A protein surface that sets an exposed strand among charged side chains poses a mixed problem: a partner must replace the water around backbone groups, cover nonpolar patches and accommodate charges of both signs. The surface here belongs to a bacterial coenzyme F420-0:L-glutamate ligase, and its partner is an 84-residue minibinder. Nothing has been assayed; all structures and binding effects are computed.

Target sequence: MGERKESAVVNVDLIAVPLERAIEPGDDLGALLAAALEKKDGDVQAEDVWLVCRKVVSKAEGRIVRLSAVEPSERARRFAREFGKDPAVVELALREAREIVRMERGHLITATGPGWVCANSGVDRSNQNAEGYATLLPEDADASARRLRRRLESCLDVAPAVLVSDTFGRPWRLGQIDVAIGAAGLEVLDDLSGHADWSGRVLEHTCAAVADQLAAAAGLLMRKDAGTPAVLVRGFPYKAGDGRAADLVRPREDDLFR

Starting binder: MIKSSKEDLKTEEGLRRFLEAFEAEAEEMDGALVWTLRFEPEGVALWVRNDPEREEPFTPEELEEFIRRAKEDLRELVEDYLKR

Structure prediction before any mutation:
């Protein structure tokens, strides 16, 4: 059973951790992030949560594909031609998909990894010109988070919680929001069902997606125009544990919308 | 849910049965429809369900076109899956 920080929450701080250069395959991302924090004359505390965007994780792990090297299937070519899409991107999205949720009217919605439902399997183009690259989701972002946590511990002598985040759209609401796709060192859900509220009434339907709440908050500083691949969240009393972001995925048999 | 094993799908008869099962299910349903295809190491699973984004039912012509396009798409996707 994980431990919950018992201190009363007065403030929660969001602390940007910018990198000065682009990440390349094989870079030691944990060491680079630790060095970036030290350059800010910053410290780290055991109760901190590191939010690291998936793009830099993908790059460090070599999840980069040159678009000109992709040989699209006939289905990818047909979809791309019909809807004015890049056939290499469509092909990569189809290859990464465990499930095609919707493929019509120019929209390709897929489920990848443990069940991330998103556009184009999370395939992200790095550049708009002819010699473009795409980044793919990490193969196992929970494992990525665990590796990052271990590396940060070795560099900083404390083991903070780590979340790997990405931005997704979602049904019925405009806009994208940051969500957790990898987790280490914390429980990702906080289920209050069966607990009494301050008035003594039993809570029946209260289960907070803490990892996604943290990712969304950190997303305020992870704007593309700010160039900030990581954010520390300090002062939030998360429950330490071995939760996985995969645990946030609703079982297929319980899904009311697929 | 329509399931089919990798071994069945490798034959033209098995692939045809898979696509015919889809068509039969779609023809029995009312409303506007979508399909979902899941790839597994040992085969595929396919669902046909009502489109949550469209309340107006398909006309007969729209249903026919949906089925025709879906069968083309599903065949190509399954064939590509089998090559992987």
């Amino acid at each position: 059973m994980g431990e919950r920080k018992e201190s009363a929450v007065v403030n929660v701080d969001l602390i940007a951790v910018p990198l000065e250069r682009a990440i390349e395959p094989g870079d030691d991302l944990g060491a680079l992030l630790a060095a970036a924090l030290e350059k800010k004359d910053g410290d780290v505390q055991a109760e901190d949560v590191w939010l690291v965007c998936r793009k830099v994780v993908s790059k460090a792990e070599g999840r980069i594909v040159r678009l000109s090297a992709v040989e699209p299937s006939e289905r990818a070519r047909r979809f791309a031609r019909e809807f004015g899409k890049d056939p290499a991107v469509v092909e990569l999205a189809l290859r990464e998909a465990r499930e095609i949720v919707r493929m019509e009217r120019g929209h390709l919605i897929t489920a990848t990894g443990p069940g991330w439902v998103c556009a184009n399997s999370g395939v992200d183009r790095s550049n708009q010109n002819a010699e473009g690259y795409a980044t793919l989701l990490p193969e196992d972002a929970d494992a990525s988070a665990r590796r990052l946590r271990r590396r940060l511990e070795s560099c900083l002598d404390v083991a903070p919680a780590v979340l790997v985040s990405d931005t997704f759209g979602r049904p019925w609401r405009l806009g994208q929001i940051d969500v957790a796709i990898g987790a280490a060192g914390l429980e990702v859900l906080d289920d209050l069902s069966g607990h009494a509220d301050w008035s003594g009434r039993v809570l029946e339907h209260t289960c907070a997606a803490v990892a996604d709440q943290l990712a969304a908050a950190a997303g305020l500083l992870m704007r593309k125009d700010a160039g900030t691949p990581a954010v520390l969240v300090r002062g939030f009393p998360y429950k330490a544990g071995d939760g996985r972001a995969a645990d946030l995925v609703r079982p297929r048999e319980d899904d009311l919308f697929r | 849910m329509i399931k089919s094993s990798k071994e069945d799908l490798k034959t033209e008869e098995g692939l045809r049965r898979f696509l015919e099962a889809f068509e039969a299910e779609a023809e029995e349903m009312d409303g506007a429809l979508v399909w979902t295809l899941r790839f597994e190491p040992e085969g595929v699973a396919l669902w046909v369900r009502n489109d949550p984004e469209r309340e107006e039912p398909f006309t007969p012509e729209e249903l026919e076109e949906f089925i025709r396009r879906a069968k083309e798409d599903l065949r190509e996707l399954v064939e590509d899956y089998l090559k992987r």

Initially, the binder's second strand pairs with target residues Arg98 to Val101, while its third helix lies against target Arg75 and Arg78. Each design is made from the incumbent, the best so far, and judged against it. Substitutions always refer to the binder.

The first design carries p.Arg84Val, at a terminal arginine that hydrogen-bonds to the backbone of target Leu94. It is predicted to reduce affinity greatly. No reliable complex emerges; valine cannot make that side-chain bond, though this alone may not explain so large an effect.

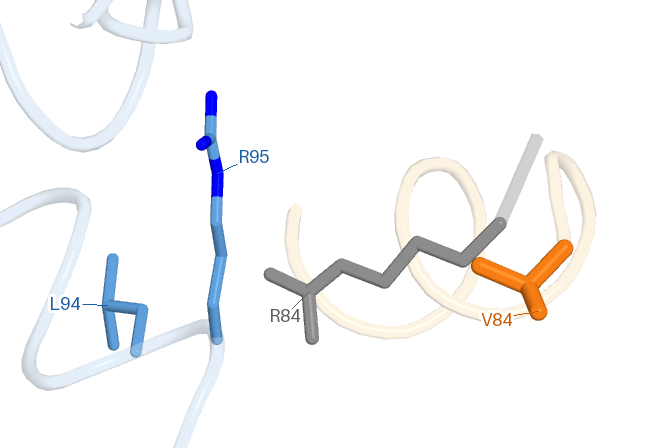
Substitution p.Arg84Val is shown near target Leu94 and Arg95, with the old side chain gray, the new orange and target residues blue. Dashes in these pictures mark polar contacts in a single prediction; the text follows the consensus of the predictions, so the two can differ.

Next, p.Asp8Ala alters a helical position without steady target contact, and p.Thr36Ser alters a strand residue that touches target Glu99 and Val101 and bonds to the latter's backbone. The computed change in binding is negligible, and the incumbent stays. Binder Ser36 still touches target Val101 but bonds to target Arg252 instead, perhaps an even exchange.

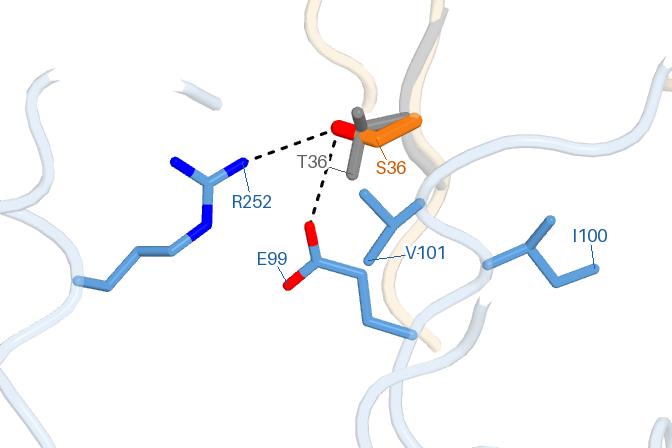
Substitution p.Thr36Ser is shown with target Glu99, Val101 and Arg252.

Another design combines p.Arg49Phe, p.Asp73Glu and p.Leu77Tyr. On the target, the arginine touches Arg258, the aspartate pairs with Arg75 and Arg78, and the leucine rests against Arg75, Leu94 and Ile100. The binder is expected to hold far more loosely. Its placement becomes uncertain; tyrosine may crowd the leucine's niche, but no substitution is tested alone.

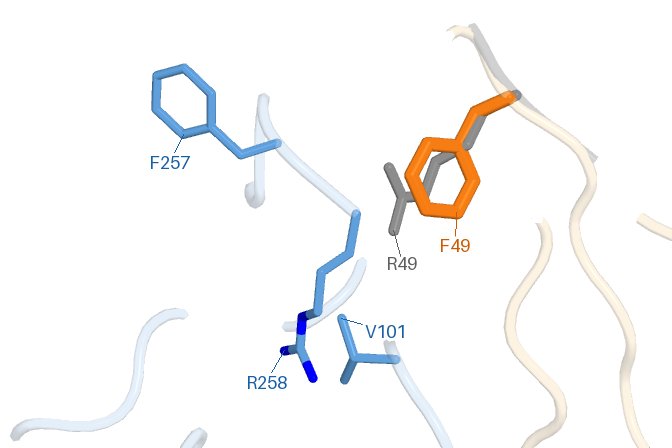
Substitution p.Arg49Phe is overlaid on the earlier pose near target Val101, Phe257 and Arg258.

The substitution p.Thr36Ser returns, beside target Glu99 and Val101, now with p.Asn50Pro at a third-strand position lacking steady contact. The pair is predicted to enhance affinity and becomes the incumbent. Serine keeps the bond to the target's Val101 backbone, although binder Arg84 loses its bond to target Leu94. Proline makes no steady contact, but since serine brought no gain earlier, it may help by restraining the adjoining loop.

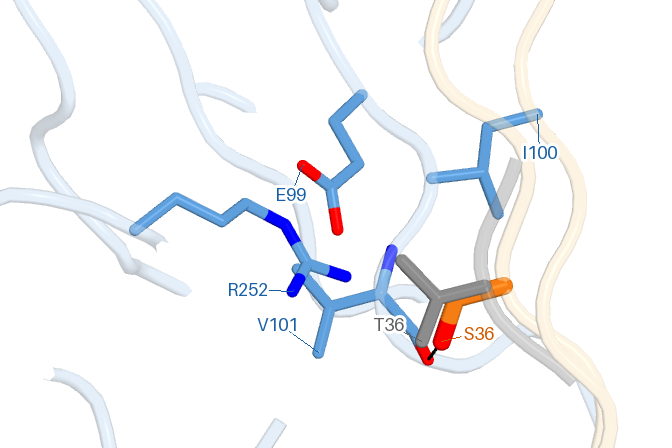
Substitution p.Thr36Ser appears beside target Glu99, Ile100, Val101 and Arg252.

Three glutamates change in p.Glu28Lys, p.Glu53Phe and p.Glu72Arg. The first has no steady partner, the second grazes target Arg102, and the third forms a salt bridge with target Arg78. Computed binding increases, and all three are carried forward. Binder Phe53 lies against target Pro171 and Trp172, while binder Val34 and Trp35 gain contact with target Arg102 and Met103, respectively. Burying ring surfaces plausibly outweighs placing binder Arg72 against the like charge of target Arg78, though the contributions are not separated.

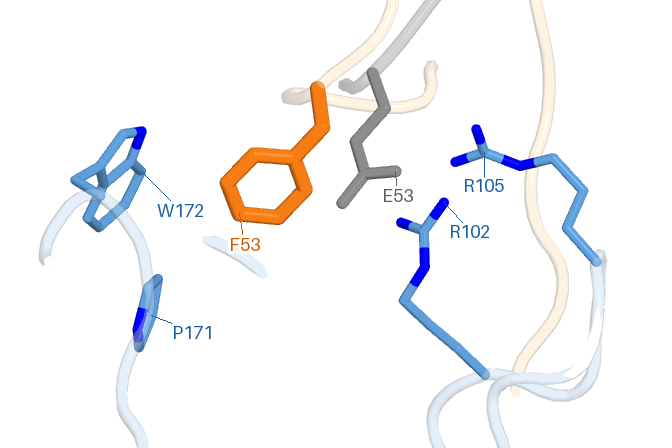
Substitution p.Glu53Phe is shown with target Arg102, Arg105, Pro171 and Trp172.

With p.Ser36Trp, a large ring replaces the serine bonded to the backbone of target Val101. The modelled hold is far looser than the incumbent's. Tryptophan touches target Glu99, Val101 and Arg258 and bonds to Glu99, but the backbone bond disappears, as does the salt bridge from binder Asp51 to target Arg102. Its bulk probably disturbs the strand pairing.

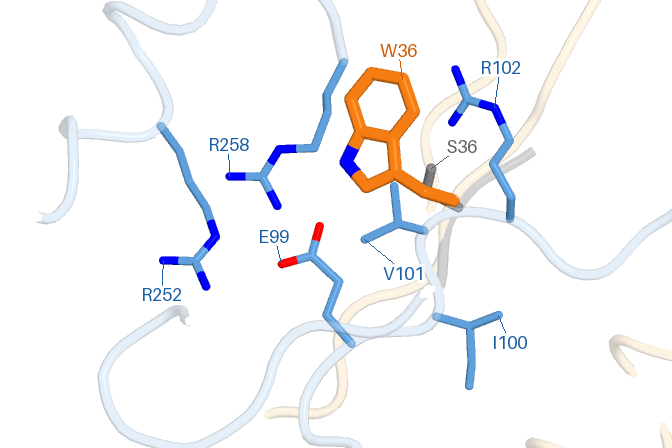
Substitution p.Ser36Trp appears among target Glu99, Val101, Arg102 and Arg258.

The set p.Arg49Gly, p.Phe53Glu and p.Arg69Ser replaces residues that meet the target at Arg258, at Pro171 and Trp172, and at Glu82, respectively. It is predicted to reduce affinity. None of the new residues keeps a steady contact, and binder Trp47 shifts from target Arg252 to Phe257 and Arg258. That rearrangement apparently cannot repay the lost packing and charge pairing.

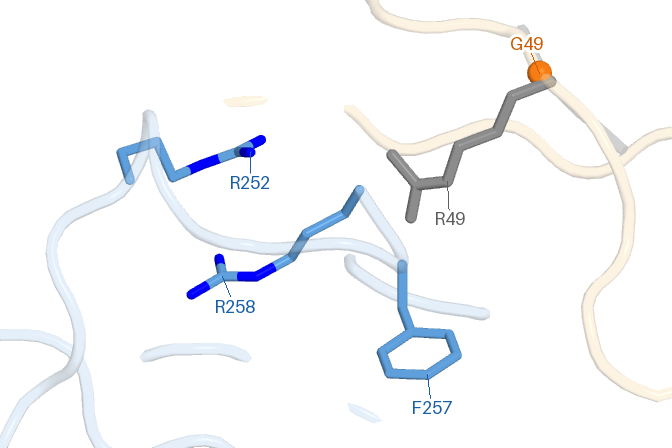
Substitution p.Arg49Gly is shown near target Arg252, Phe257 and Arg258.

In p.Leu37Arg with p.Glu76Ser, the original leucine pairs backbones with target Ile100, and the glutamate touches target Arg75 and bridges to target Arg78. Computed binding falls sharply, with no dependable bound arrangement. Adding a cation while removing an anion may suit this arginine-rich surface poorly.

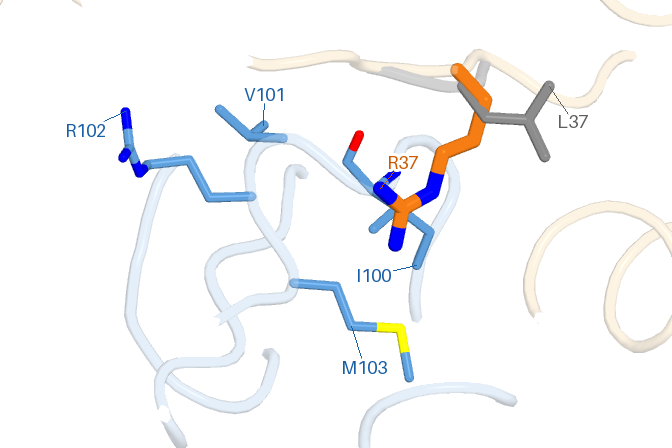
Substitution p.Leu37Arg is overlaid on the earlier pose beside target Ile100 to Met103.

The next design joins p.Arg38Tyr, p.Arg49Gln and p.Asp80Glu, whose original residues meet target Glu99, Arg258 and Arg75, respectively, the aspartate through a salt bridge. A much looser hold is predicted. Tyrosine bonds to target Arg98 and glutamine to the backbone of target Arg258, while glutamate approaches the like-charged target Glu91. The new bonds seem poor compensation for those lost to target Arg75, Val101 and Arg102.

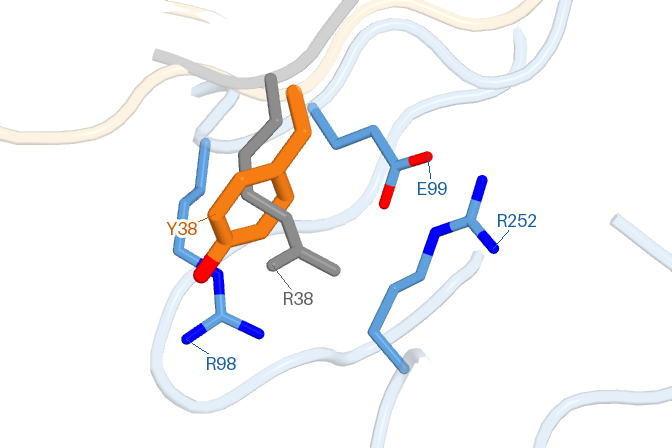
Substitution p.Arg38Tyr appears with target Arg98, Glu99 and Arg252.

The pair p.Arg38Met and p.Glu76Ile removes charges lying against target Glu99 and Arg78, respectively. It is predicted to weaken affinity greatly. Methionine touches target Glu99 and Arg252, and isoleucine touches target Arg75, but the bridges to target Arg78 and Arg102 and the bond to its Val101 backbone vanish. Nonpolar contact appears unable to replace these polar links.

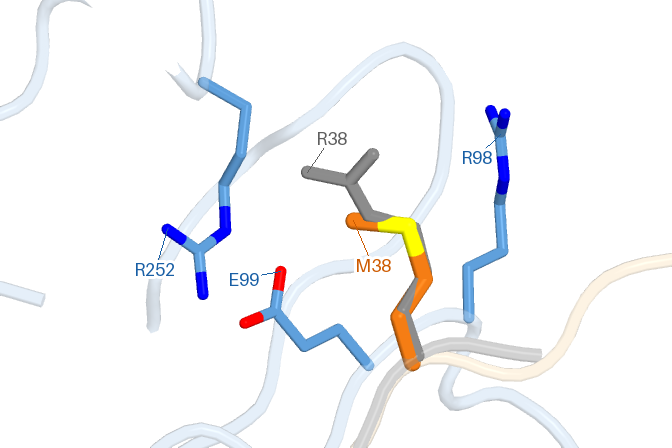
Substitution p.Arg38Met is shown beside target Arg98, Glu99 and Arg252.

In p.Trp35Ile with p.Glu76Val, the outgoing tryptophan covers target Ile100 and Met103, and the glutamate pairs with target Arg78. The computed result is a large decrease in binding. The binder cannot be placed with confidence, so the smaller nonpolar surface and the missing charge both remain possible causes.

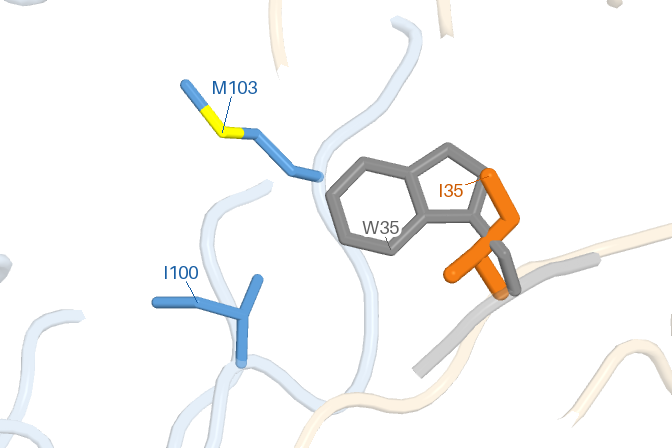
Substitution p.Trp35Ile is overlaid on the earlier pose near target Ile100 and Met103.

Consecutive strand positions change in p.Leu37Glu, p.Arg38Lys and p.Phe39Lys. The outer two pair backbones with target Ile100 and Arg98, the phenylalanine also touching both, while the arginine touches target Glu99. The expected hold is far looser, and no trustworthy geometry results. Charging two nonpolar positions may destabilize the strand or its packing.

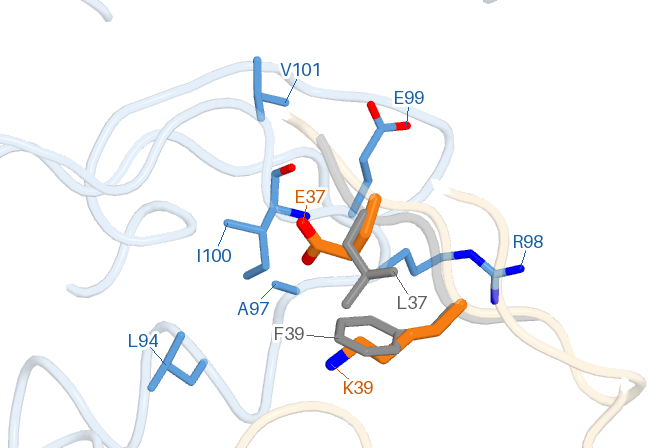
Substitutions p.Phe39Lys and p.Leu37Glu are overlaid on the earlier pose near target Leu94, Arg98 and Ile100.

The single substitution p.Phe22Leu changes a second-helix residue with no steady target contact. It is predicted to enhance affinity, giving a new incumbent. Leucine also stays off the interface; binder Leu77 regains target Leu94, binder Trp35 loses target Met103, and binder Asp80 nears target Glu91. These shifts do not clearly explain the gain, which may reflect packing within the binder.

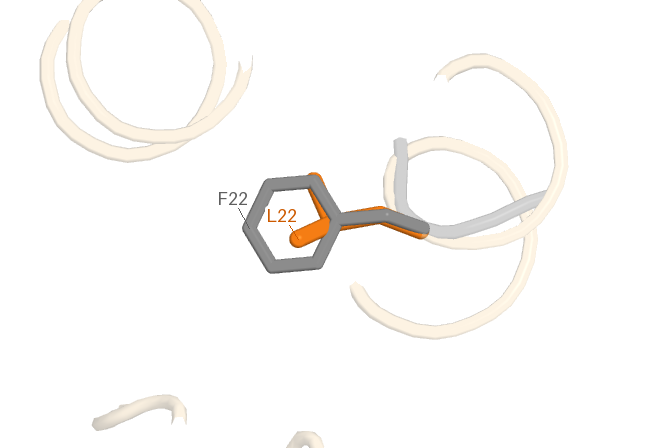
Substitution p.Phe22Leu is shown with no target residue near enough to draw.

The combination of p.Leu37Ile and p.Phe53Glu alters the backbone partner of target Ile100 and the ring on target Pro171 and Trp172. Computed binding drops steeply. Isoleucine keeps the pairing and adds packing, and glutamate bridges to target Arg105, but the ring contacts and the bond to target Val101 are lost. Removing the ring is a plausible cause, though not an isolated one.

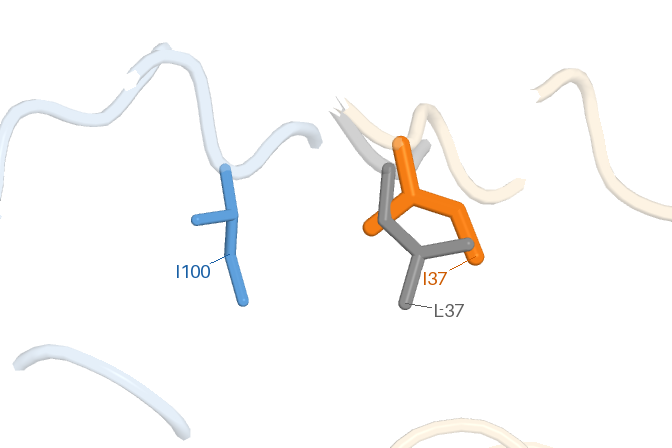
Substitution p.Leu37Ile appears beside target Ile100.

Another design pairs p.Val34Tyr, at a residue touching target Arg102, with p.Phe53Glu, again at the ring on target Pro171 and Trp172. The binder is modelled to hold far more loosely. Tyrosine keeps the valine's contact, glutamate only brushes target Arg102 and Arg105, and the bond to target Val101 disappears. Lost aromatic packing may again contribute.

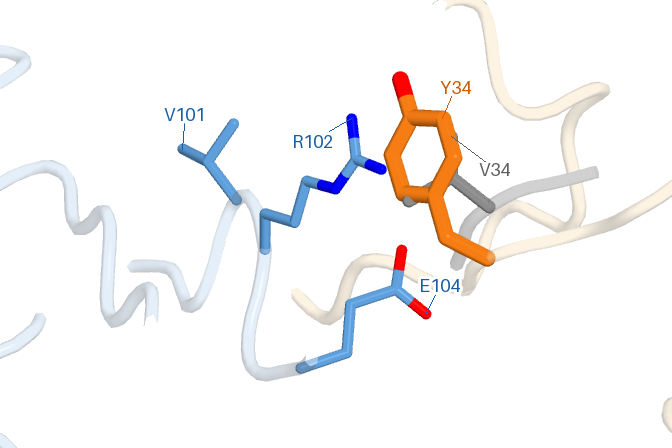
Substitution p.Val34Tyr is shown with target Val101, Arg102 and Glu104.

Two helical positions without steady contacts change in p.Lys6Arg and p.Glu27Leu, alongside p.Ser36Thr at the serine bonded to target Val101. The design is predicted to reduce affinity. Threonine touches target Glu99 without making that bond, and binder Pro52 reaches target Phe257. Threonine does make the bond in the starting binder, so any penalty probably depends on its surroundings.

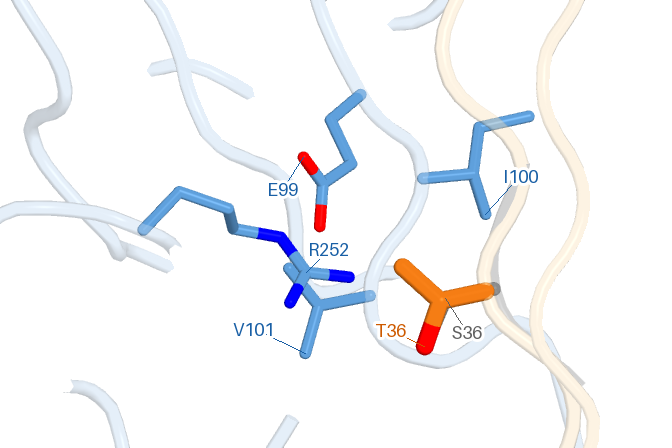
Substitution p.Ser36Thr appears near target Glu99, Val101 and Arg252.

The set p.Arg38Trp, p.Asp51Pro and p.Phe53Met replaces the salt-bridge partners of target Glu99 and Arg102 and the ring on target Pro171 and Trp172. The calculated change is a large loss of binding, without a credible complex. Removing both ion pairs while reshaping the loop is a likely explanation.

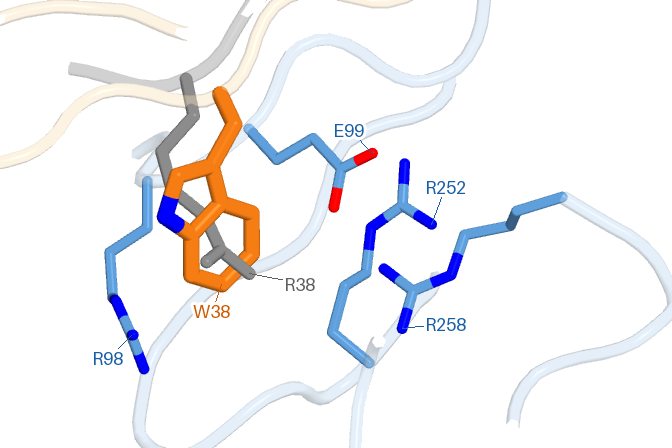
Substitution p.Arg38Trp is shown with target Arg98, Glu99, Arg252 and Arg258.

The best design overall carries p.Phe22Leu, p.Glu28Lys, p.Thr36Ser, p.Asn50Pro, p.Glu53Phe and p.Glu72Arg. Its interface is modelled with confidence, and it is predicted to bind far better than the starting binder.

Its sequence: MIKSSKEDLKTEEGLRRFLEALEAEAEKMDGALVWSLRFEPEGVALWVRPDPFREEPFTPEELEEFIRRAKRDLRELVEDYLKR

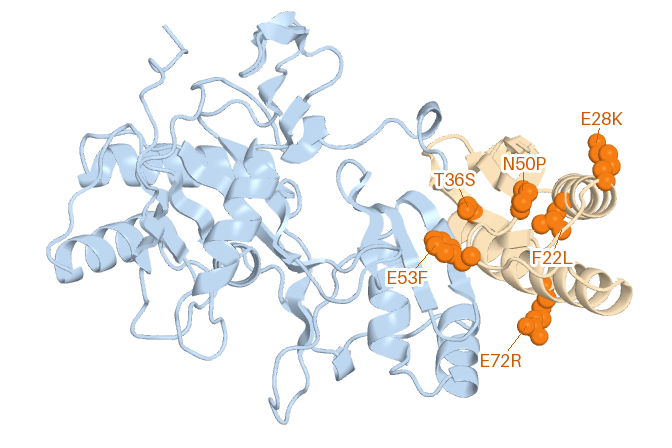
The whole final complex shows the target in pale blue and the binder in pale orange, with side chains that differ from the start as orange spheres.

The predictions favor a binder strand whose positions 37 and 39 pair backbones with target Ile100 and Arg98, with binder Trp35, Phe39 and Leu77 gathered around target Ile100. They favor a small hydroxyl side chain at binder position 36, bonding to the backbone of target Val101, and an aromatic ring at position 53 against target Pro171 and Trp172. Around these, binder Arg38, Asp51, Arg69, Asp73 and Glu76 complement target Glu99, Arg102, Glu82, Arg75 and Arg78, respectively. Away from the contacts, binder Leu22 is favored, and possibly Pro50.

The predictions argue against bulk at binder position 36 and valine at 84. With less certainty, because the substitutions come in groups, they also disfavor charges at 37 and 39, glutamate at 53, and removal of binder Arg49 or Glu76. On this surface, a new contact is not expected to pay if it displaces the established backbone bonds and salt bridges.